The target is the antirepressor protein Ant N-terminal domain-containing protein from Pasteurellaceae.

Target sequence: MTNQTQLSTVQFHNQTLITFEQDNVQYVAMRPICENIGLDWAAQYSRINRDDVLSSIILMIRIVAEDGKNREMACFQLIT

Starting antibody Fv, with heavy chain (HC) and light chain (LC) each numbered sequentially: VH: QVQLQESGPGLVKPSQTLSLTCTVSAYSNTIIDTENWIRQHPGKGLEWIGYIFHNGQAVYNPSLKSRVTISRDTSKNQFSLKLSSVTAADTAVYYCARGGLFTGIESWGQGTTLTVSS VL: DIQMTQSPSSLSASVGDRVTITCRASQNISSYLAWYQQKPGKVPKPLIYSASNLQSGVPSRFSGSGSGTDFTLTISSLQPEDVATYFCHQLMFNPWTFGAGTKLELK

Folding the sequences together gives this model.
């Protein structure tokens, strides 16, 4: 596919973020943030799904990876 | 460094609505900021009231949810707490605080004492 | 609500002592635990996040350990400025809840 999702690596306050743009909206991937500080993502995923507000804020966004496969990423929308 | 300052009345009568504002003077170190209200009761520990994300959505302590509203002013560096129908049990030091969804509180305000008295 | 039980409720120790404070969660909270220090007349200060990660600017004599339900804050060599009340805080379940605190004093 010629329109792979372009993932960017950016530094933010001593953290390495994975970000991307889709439909003019900027997103940051949640799992790397969680794992970079030693937290279990499965526990965080369960926490998010238990809470109506968190599940409305942390979105499952479909991306096209470098191998051409669709993947869903838990993402937070950056507000500029 | 993020700095936070509470402002509001120090004394409120029973059944009234407490209204507090927090002014934030620096940018956060955290991608998924939580802007929190936390209170510390006399002779008790800390109680988390709720937090708000930068998109305006809030998460509340279920024990207070029917009486509490947290909001933010996107044009200012401020977020607010309203707690309705106060009683003597709401007497506490109220802190605003900023932190991260995963990391907890990273900066605490100076605290403001609220007394609920006739 | 997740009950956070801190032990002891208070303790006295001498300068140079190794101090251990525990916190027990009523349910598994993985490593979603933070520690705060509140000195007398002061606002709380962050010490530890994610059970074991030291906050910026916190002296290396502080450390945290544990996961699941049992957590420990350790001060390897107590200093006079460590007189404070210490609180644990769980972030796994709504509402976020705190332990009742451990008051640390000098002998």
């Amino acid at each position: 596919m010629t329109n792979q999702t372009q993932l960017s690596t950016v530094q933010f306050h001593n953290q390495t973020l994975i970000t991307f743009e889709q439909d003019n909206v900027q997103y940051v991937a949640m799992r790397p943030i969680c794992e970079n500080i030693g937290l279990d993502w499965a526990a965080q995923y369960s926490r998010i799904n238990r809470d109506d507000v968190l599940s409305s804020i942390i979105l499952m966004i479909r991306i096209v990876a470098e191998d051409g496969k669709n993947r869903e990423m838990a993402c937070f929308q950056l507000i500029t | 460094q993020v700095q936070l300052q509470e402002s509001g009345p120090g004394l409120v009568k029973p059944s009234q609505t407490l209204s507090l504002t927090c002014t934030v003077s620096a940018y956060s170190n955290t991608i998924i900021d939580t802007e929190n209200w936390i209170r510390q009761h006399p002779g008790k520990g800390l109680e988390w009231i709720g937090y708000i994300f930068h998109n305006g959505q809030a998460v509340y302590n279920p024990s207070l949810k029917s009486r509490v509203t947290i909001s933010r002013d996107t044009s200012k560096n401020q977020f607010s707490l309203k707690l309705s129908s106060v009683t003597a049990a709401d007497t506490a030091v109220y802190y605003c605080a900023r932190g991260g969804l995963f990391t907890g509180i990273e900066s605490w305000g100076q605290g403001t004492t609220l007394t609920v008295s006739s | 609500d997740i009950q956070m039980t801190q032990s002891p409720s208070s303790l006295s120790a001498s300068v140079g002592d190794r101090v251990t404070i525990t916190c027990r969660a009523s349910q598994n909270i993985s490593s979603y635990l933070a520690w705060y220090q509140q000195k007398p007349g002061k606002v709380p200060k962050p010490l530890i996040y994610s059970a074991s990660n030291l906050q910026s600017g916190v002296p290396s004599r502080f450390s945290g350990s544990g996961s699941g339900t049992d957590f420990t804050l350790t001060i390897s060599s107590l200093q006079p400025e460590d007189v404070a009340t210490y609180f644990c805080h769980q972030l796994m379940f709504n509402p976020w809840t705190f332990g009742a605190g451990t008051k640390l004093e000098l002998k």

All structures and binding effects described here are computed predictions, and none is an experimental measurement.

## Design 1: HC T30I

In the starting design, the initial template, HC Thr30 of CDR-H1 only grazes target Phe12. With T30I, the modelled binder may well bind the target just as before. Isoleucine packs against target Phe12 and Phe76, but neighboring HC Ile31 loses Phe12 as nearby contacts shuffle, so the gains and losses may cancel. The template keeps threonine.

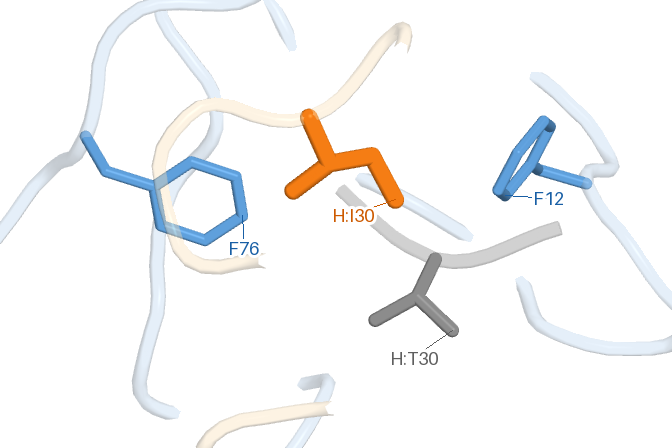
HC T30I beside target Phe12 and Phe76, with the old side chain gray, the new one orange and target residues blue. Throughout, dashed lines are the polar contacts of just the one model drawn; some don't hold up in repeat predictions, and the text doesn't count them.

## Design 2: HC S28N

HC Ser28, also in CDR-H1, brushes target His13. Relative to the template, S28N is predicted to bind worse. Asparagine makes the same faint contact, while HC Ile31 shifts from target Phe12 toward Val28 and Leu78. These contacts do not explain the decline, and serine stays.

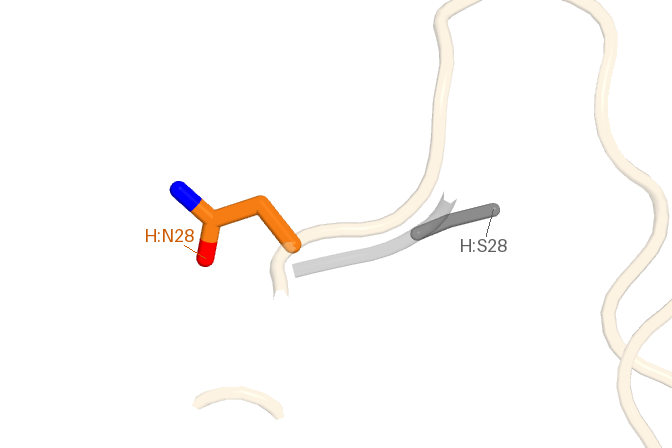
HC S28N, with no target residue close enough to draw.

## Design 3: HC F53D

HC Phe53 in CDR-H2 rests on Leu54 and Ile57 of a target helix. As for F53D, the binder ends up binding far worse in the prediction, and it cannot be placed reliably on the target. Aspartate likely removes hydrophobic packing and puts a charge against a nonpolar surface. The mutation is dropped.

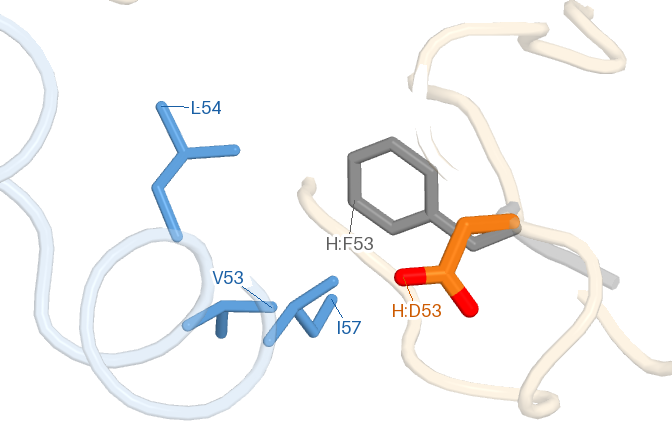
HC F53D with target Val53, Leu54 and Ile57.

## Design 4: HC S28K

This mutation replaces HC Ser28, at the margin of target His13, with a long, positively charged side chain. With S28K, the binder is expected to hold the target much as it did before. Lysine finds no lasting partner and may simply point into solvent. Position 28 thus accepts lysine better than asparagine, for reasons that remain unclear. The template is unchanged.

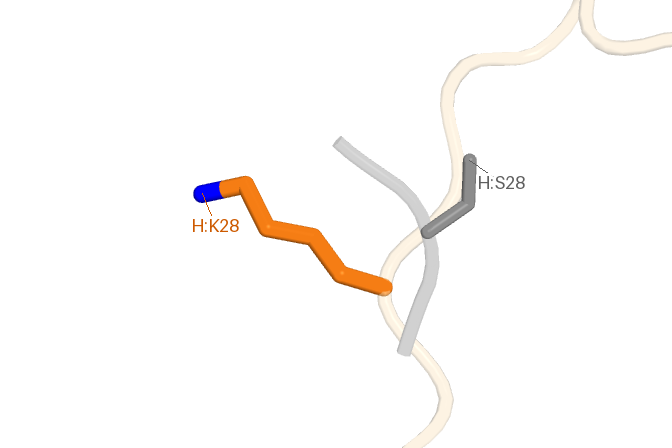
HC S28K, with no target residue within drawing range.

## Design 5: HC L101S

HC Leu101 in CDR-H3 lies against target Arg47 and Leu54, and its backbone hydrogen-bonds to Arg47. Relative to the template, L101S is computed to bind far worse, and no dependable pose emerges. Serine could still offer the backbone bond, so the likely cost is the nonpolar bulk that fills this space. Leucine is retained.

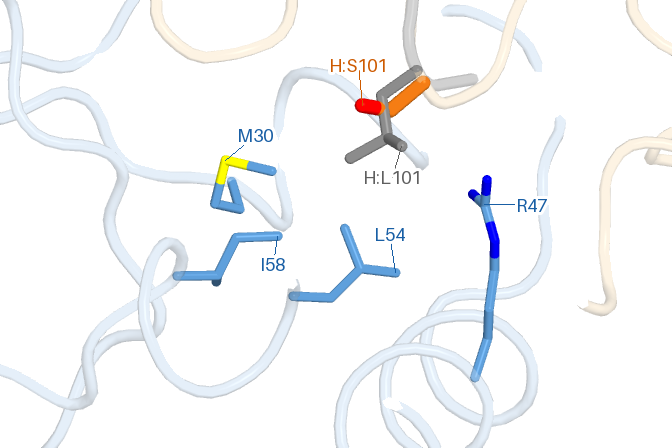
HC L101S with target Met30, Arg47, Leu54 and Ile58.

## Design 6: HC N29F

HC Asn29 in CDR-H1 both contacts and hydrogen-bonds to His13 in a target loop. As for N29F, the modelled binder ends up binding about as well as before. Phenylalanine leaves His13 for target Phe12, apparently exchanging a polar interaction for aromatic packing of similar value. The mutation is not carried forward.

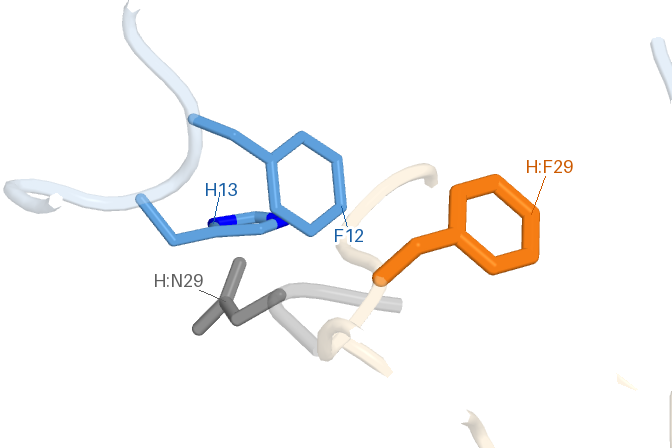
HC N29F near target Phe12 and His13.

## Design 7: HC N55E

HC Asn55 in CDR-H2 makes only glancing contact with target Ile57 and Ile79. With N55E, the binder is predicted to bind the target far less avidly, and its placement becomes uncertain. Such faint contacts hardly account for so large a loss. A longer, charged side chain may fit poorly beside the isoleucines, or asparagine may support the loop's shape. Asparagine stays.

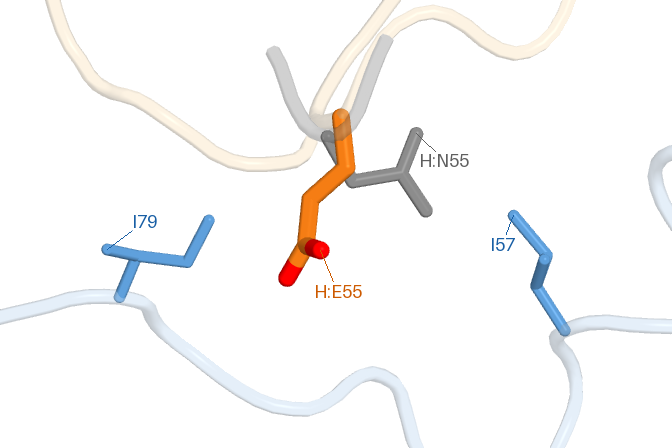
HC N55E with target Ile57 and Ile79.

## Design 8: HC Q57W

HC Gln57, further along CDR-H2, hydrogen-bonds to target Ser56 and leans on Ile57. Relative to the template, Q57W is expected to bind worse, with no well-defined complex. The rigid indole may be too bulky against this helix and unable to reproduce the flexible amide's hydrogen bond. The template keeps glutamine.

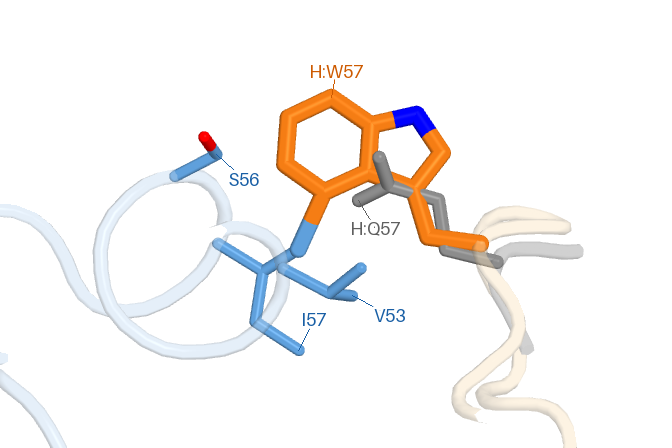
HC Q57W with target Val53, Ser56 and Ile57.

## Design 9: HC I32Y

HC Ile32 in CDR-H1 sits against target Met30 and Phe76. As for I32Y, the binder is expected to end up binding about as well as before. Tyrosine keeps Phe76, trades Met30 for target Ile33 and hydrogen-bonds to target Gln15. There seems to be room for a ring, although contacts lost by HC Ile31 and HC Gln57 may offset any benefit. Isoleucine remains.

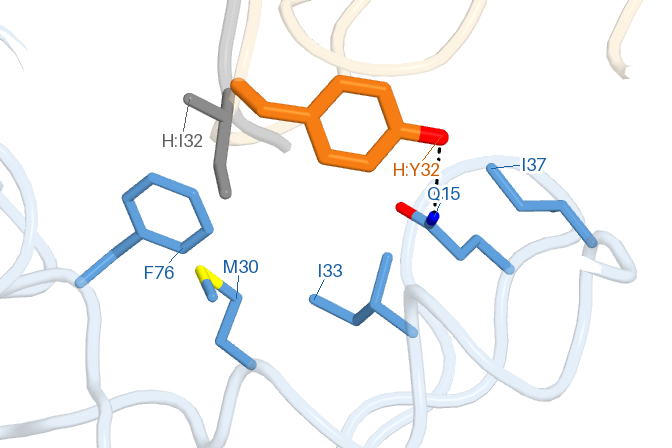
HC I32Y among target Gln15, Met30, Ile33, Ile37 and Phe76.

## Design 10: LC S50I

LC Ser50 in CDR-L2 lies against Leu39 in a target loop. With S50I, the modelled binder may well bind the target less avidly, and no pose can be assigned with confidence. A neighboring leucine might seem to invite a hydrophobic partner, but the larger, branched side chain probably crowds the loop. The mutation is set aside.

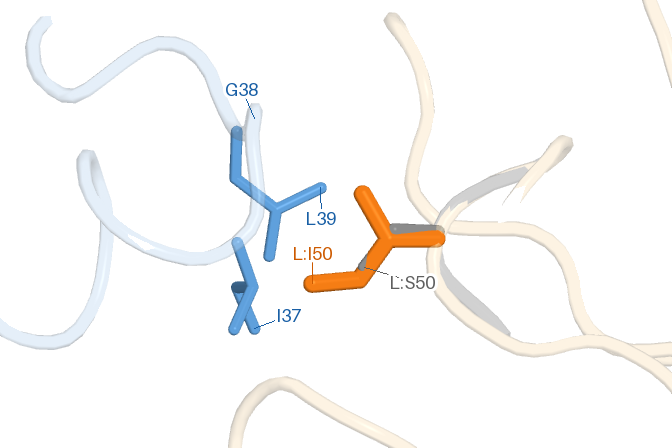
LC S50I with target Ile37, Gly38 and Leu39.

## Design 11: LC L91I

LC Leu91 in CDR-L3 engages the target through a hydrogen bond from its own backbone to Arg47. Relative to the template, L91I is predicted to bind better. Isoleucine keeps that bond and adds no contact, so the interface offers no direct explanation. Branching closer to the backbone may steady the loop or improve packing within the antibody. This design becomes the template.

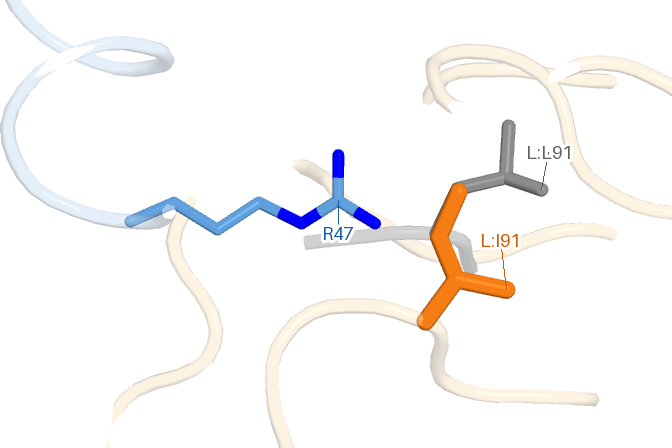
LC L91I beside target Arg47.

## Design 12: LC Y32F

In the new template, LC Tyr32 of CDR-L1 lies along target Gln44 and Arg47, hydrogen-bonding to Gln44 and to the backbone of Ala43. As for Y32F, the binder ends up with better predicted binding. Phenylalanine gives up the hydrogen bonds but packs against all of these residues. Elsewhere, HC Phe53 picks up target Leu54, and LC Tyr49 engages target Leu39 and the Ile37 backbone. The ring appears to be what matters, and the hydroxyl may not have repaid the cost of shedding water. Y32F joins L91I in the template.

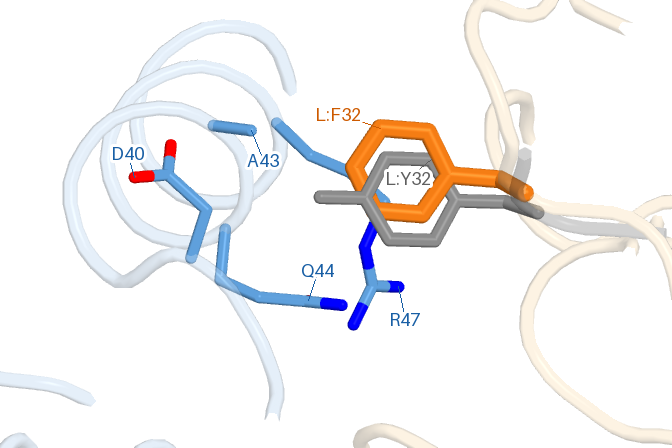
LC Y32F with target Asp40, Ala43, Gln44 and Arg47.

## Design 13: HC I31V

HC Ile31 in CDR-H1 now contacts target Phe12 and Leu17. With I31V, the binder is expected to bind the target more avidly. Valine, one carbon smaller, settles against target Val28 and Leu78, while HC Phe53 loses target Leu54. Isoleucine reaches the same pair in design 2 without benefit, so the gain may come from an easier fit of the smaller side chain. I31V is added to the template.

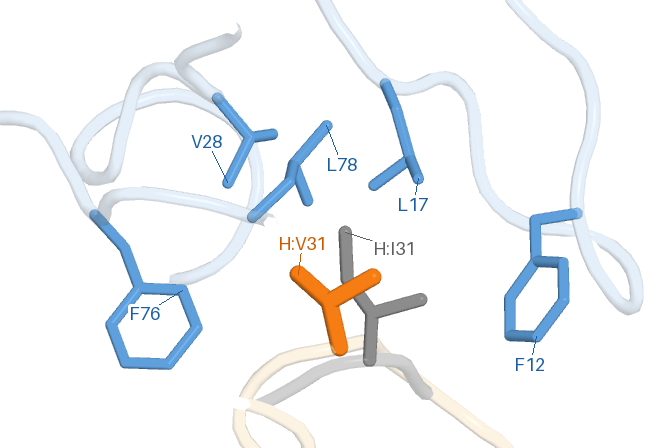
HC I31V with target Phe12, Leu17, Val28, Phe76 and Leu78.

## Design 14: HC F102H

HC Phe102 in CDR-H3 is surrounded by target Met30, Ile33, Cys34, Ile37, Trp41 and Gln44. Relative to the template, F102H is predicted to bind far worse, and no credible pose is found. Histidine is also aromatic, but it is smaller and its nitrogens need polar partners, which this largely hydrophobic pocket is unlikely to supply. Phenylalanine stays.

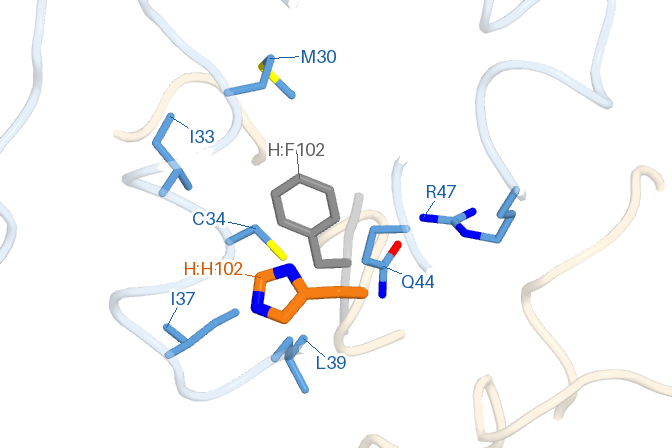
HC F102H with target Met30, Ile33, Cys34, Ile37, Leu39, Gln44 and Arg47.

## Design 15: LC Y49V

LC Tyr49, a framework residue, touches target Leu39 and hydrogen-bonds to the backbone of Ile37. As for Y49V, the computed binder ends up binding about as well as before. Valine loses the bond and scarcely reaches Leu39. Meanwhile, the HC Phe102 backbone bonds to target Gln44, and LC Met92 meets target Arg50. Either these compensate or the tyrosine contributes little. The template keeps tyrosine.

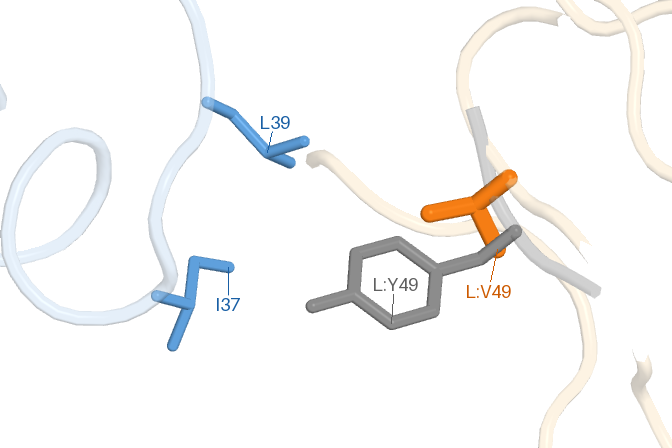
LC Y49V near target Ile37 and Leu39.

## Design 16: HC N55G

HC Asn55 is more closely engaged in the current template than in design 7. It contacts target Phe76 and Thr80, hydrogen-bonds to the Gln77 backbone, and bonds to Thr80 through its own backbone. With N55G, the modelled binder may well bind the target less avidly. Glycine only skims target Ile79, and nearby HC Phe53 and HC Gln57 lose Phe76 and Thr80, respectively. Since glutamate also does poorly here, asparagine's compact, neutral amide seems suited to holding CDR-H2 in place. It is retained.

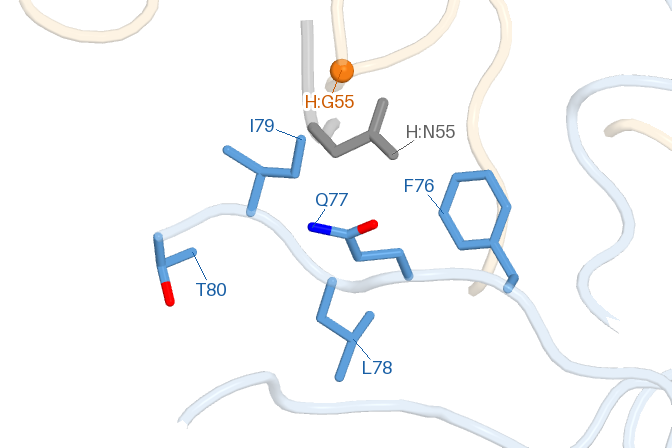
HC N55G with target Phe76, Gln77, Leu78, Ile79 and Thr80.

## The resulting binder

The best design is design 13, which combines LC L91I, LC Y32F and HC I31V. It is predicted to bind far better than the start, with a confidently modelled interface.

Its sequence: VH: QVQLQESGPGLVKPSQTLSLTCTVSAYSNTVIDTENWIRQHPGKGLEWIGYIFHNGQAVYNPSLKSRVTISRDTSKNQFSLKLSSVTAADTAVYYCARGGLFTGIESWGQGTTLTVSS VL: DIQMTQSPSSLSASVGDRVTITCRASQNISSFLAWYQQKPGKVPKPLIYSASNLQSGVPSRFSGSGSGTDFTLTISSLQPEDVATYFCHQIMFNPWTFGAGTKLELK

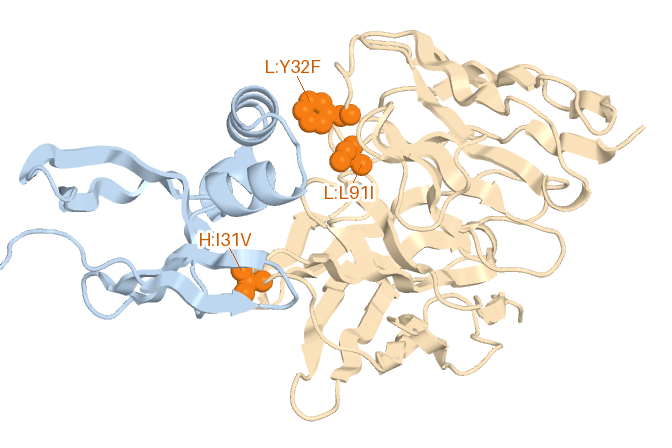
The whole final complex, with the target pale blue, the binder pale orange and side chains that differ from the start shown as orange spheres.

## What this target wants

The predictions favor hydrophobic anchors against the target's helices: phenylalanine at HC 102 in the pocket around Met30, Ile33, Cys34 and Trp41, leucine at HC 101 against Leu54 and Ile58, and phenylalanine at HC 53 against Ile57 and Phe76. The polar or charged replacement tried at each causes a large predicted loss. Asparagine is favored at HC 55, beside the target's C-terminal stretch, and the modelled backbone bonds from HC 101 and LC 91 to target Arg47 look worth preserving.

The predicted gains come from conservative changes: isoleucine at LC 91, a ring without a hydroxyl at LC 32 against target Ala43, Gln44 and Arg47, and valine at HC 31 against target Val28 and Leu78. HC 29, HC 30, HC 32 and LC 49 tolerate the substitutions tried but gain nothing from them. The predictions argue against extra bulk at LC 50 and HC 57, asparagine at HC 28, glutamate or glycine at HC 55 and, above all, polarity at the hydrophobic anchors.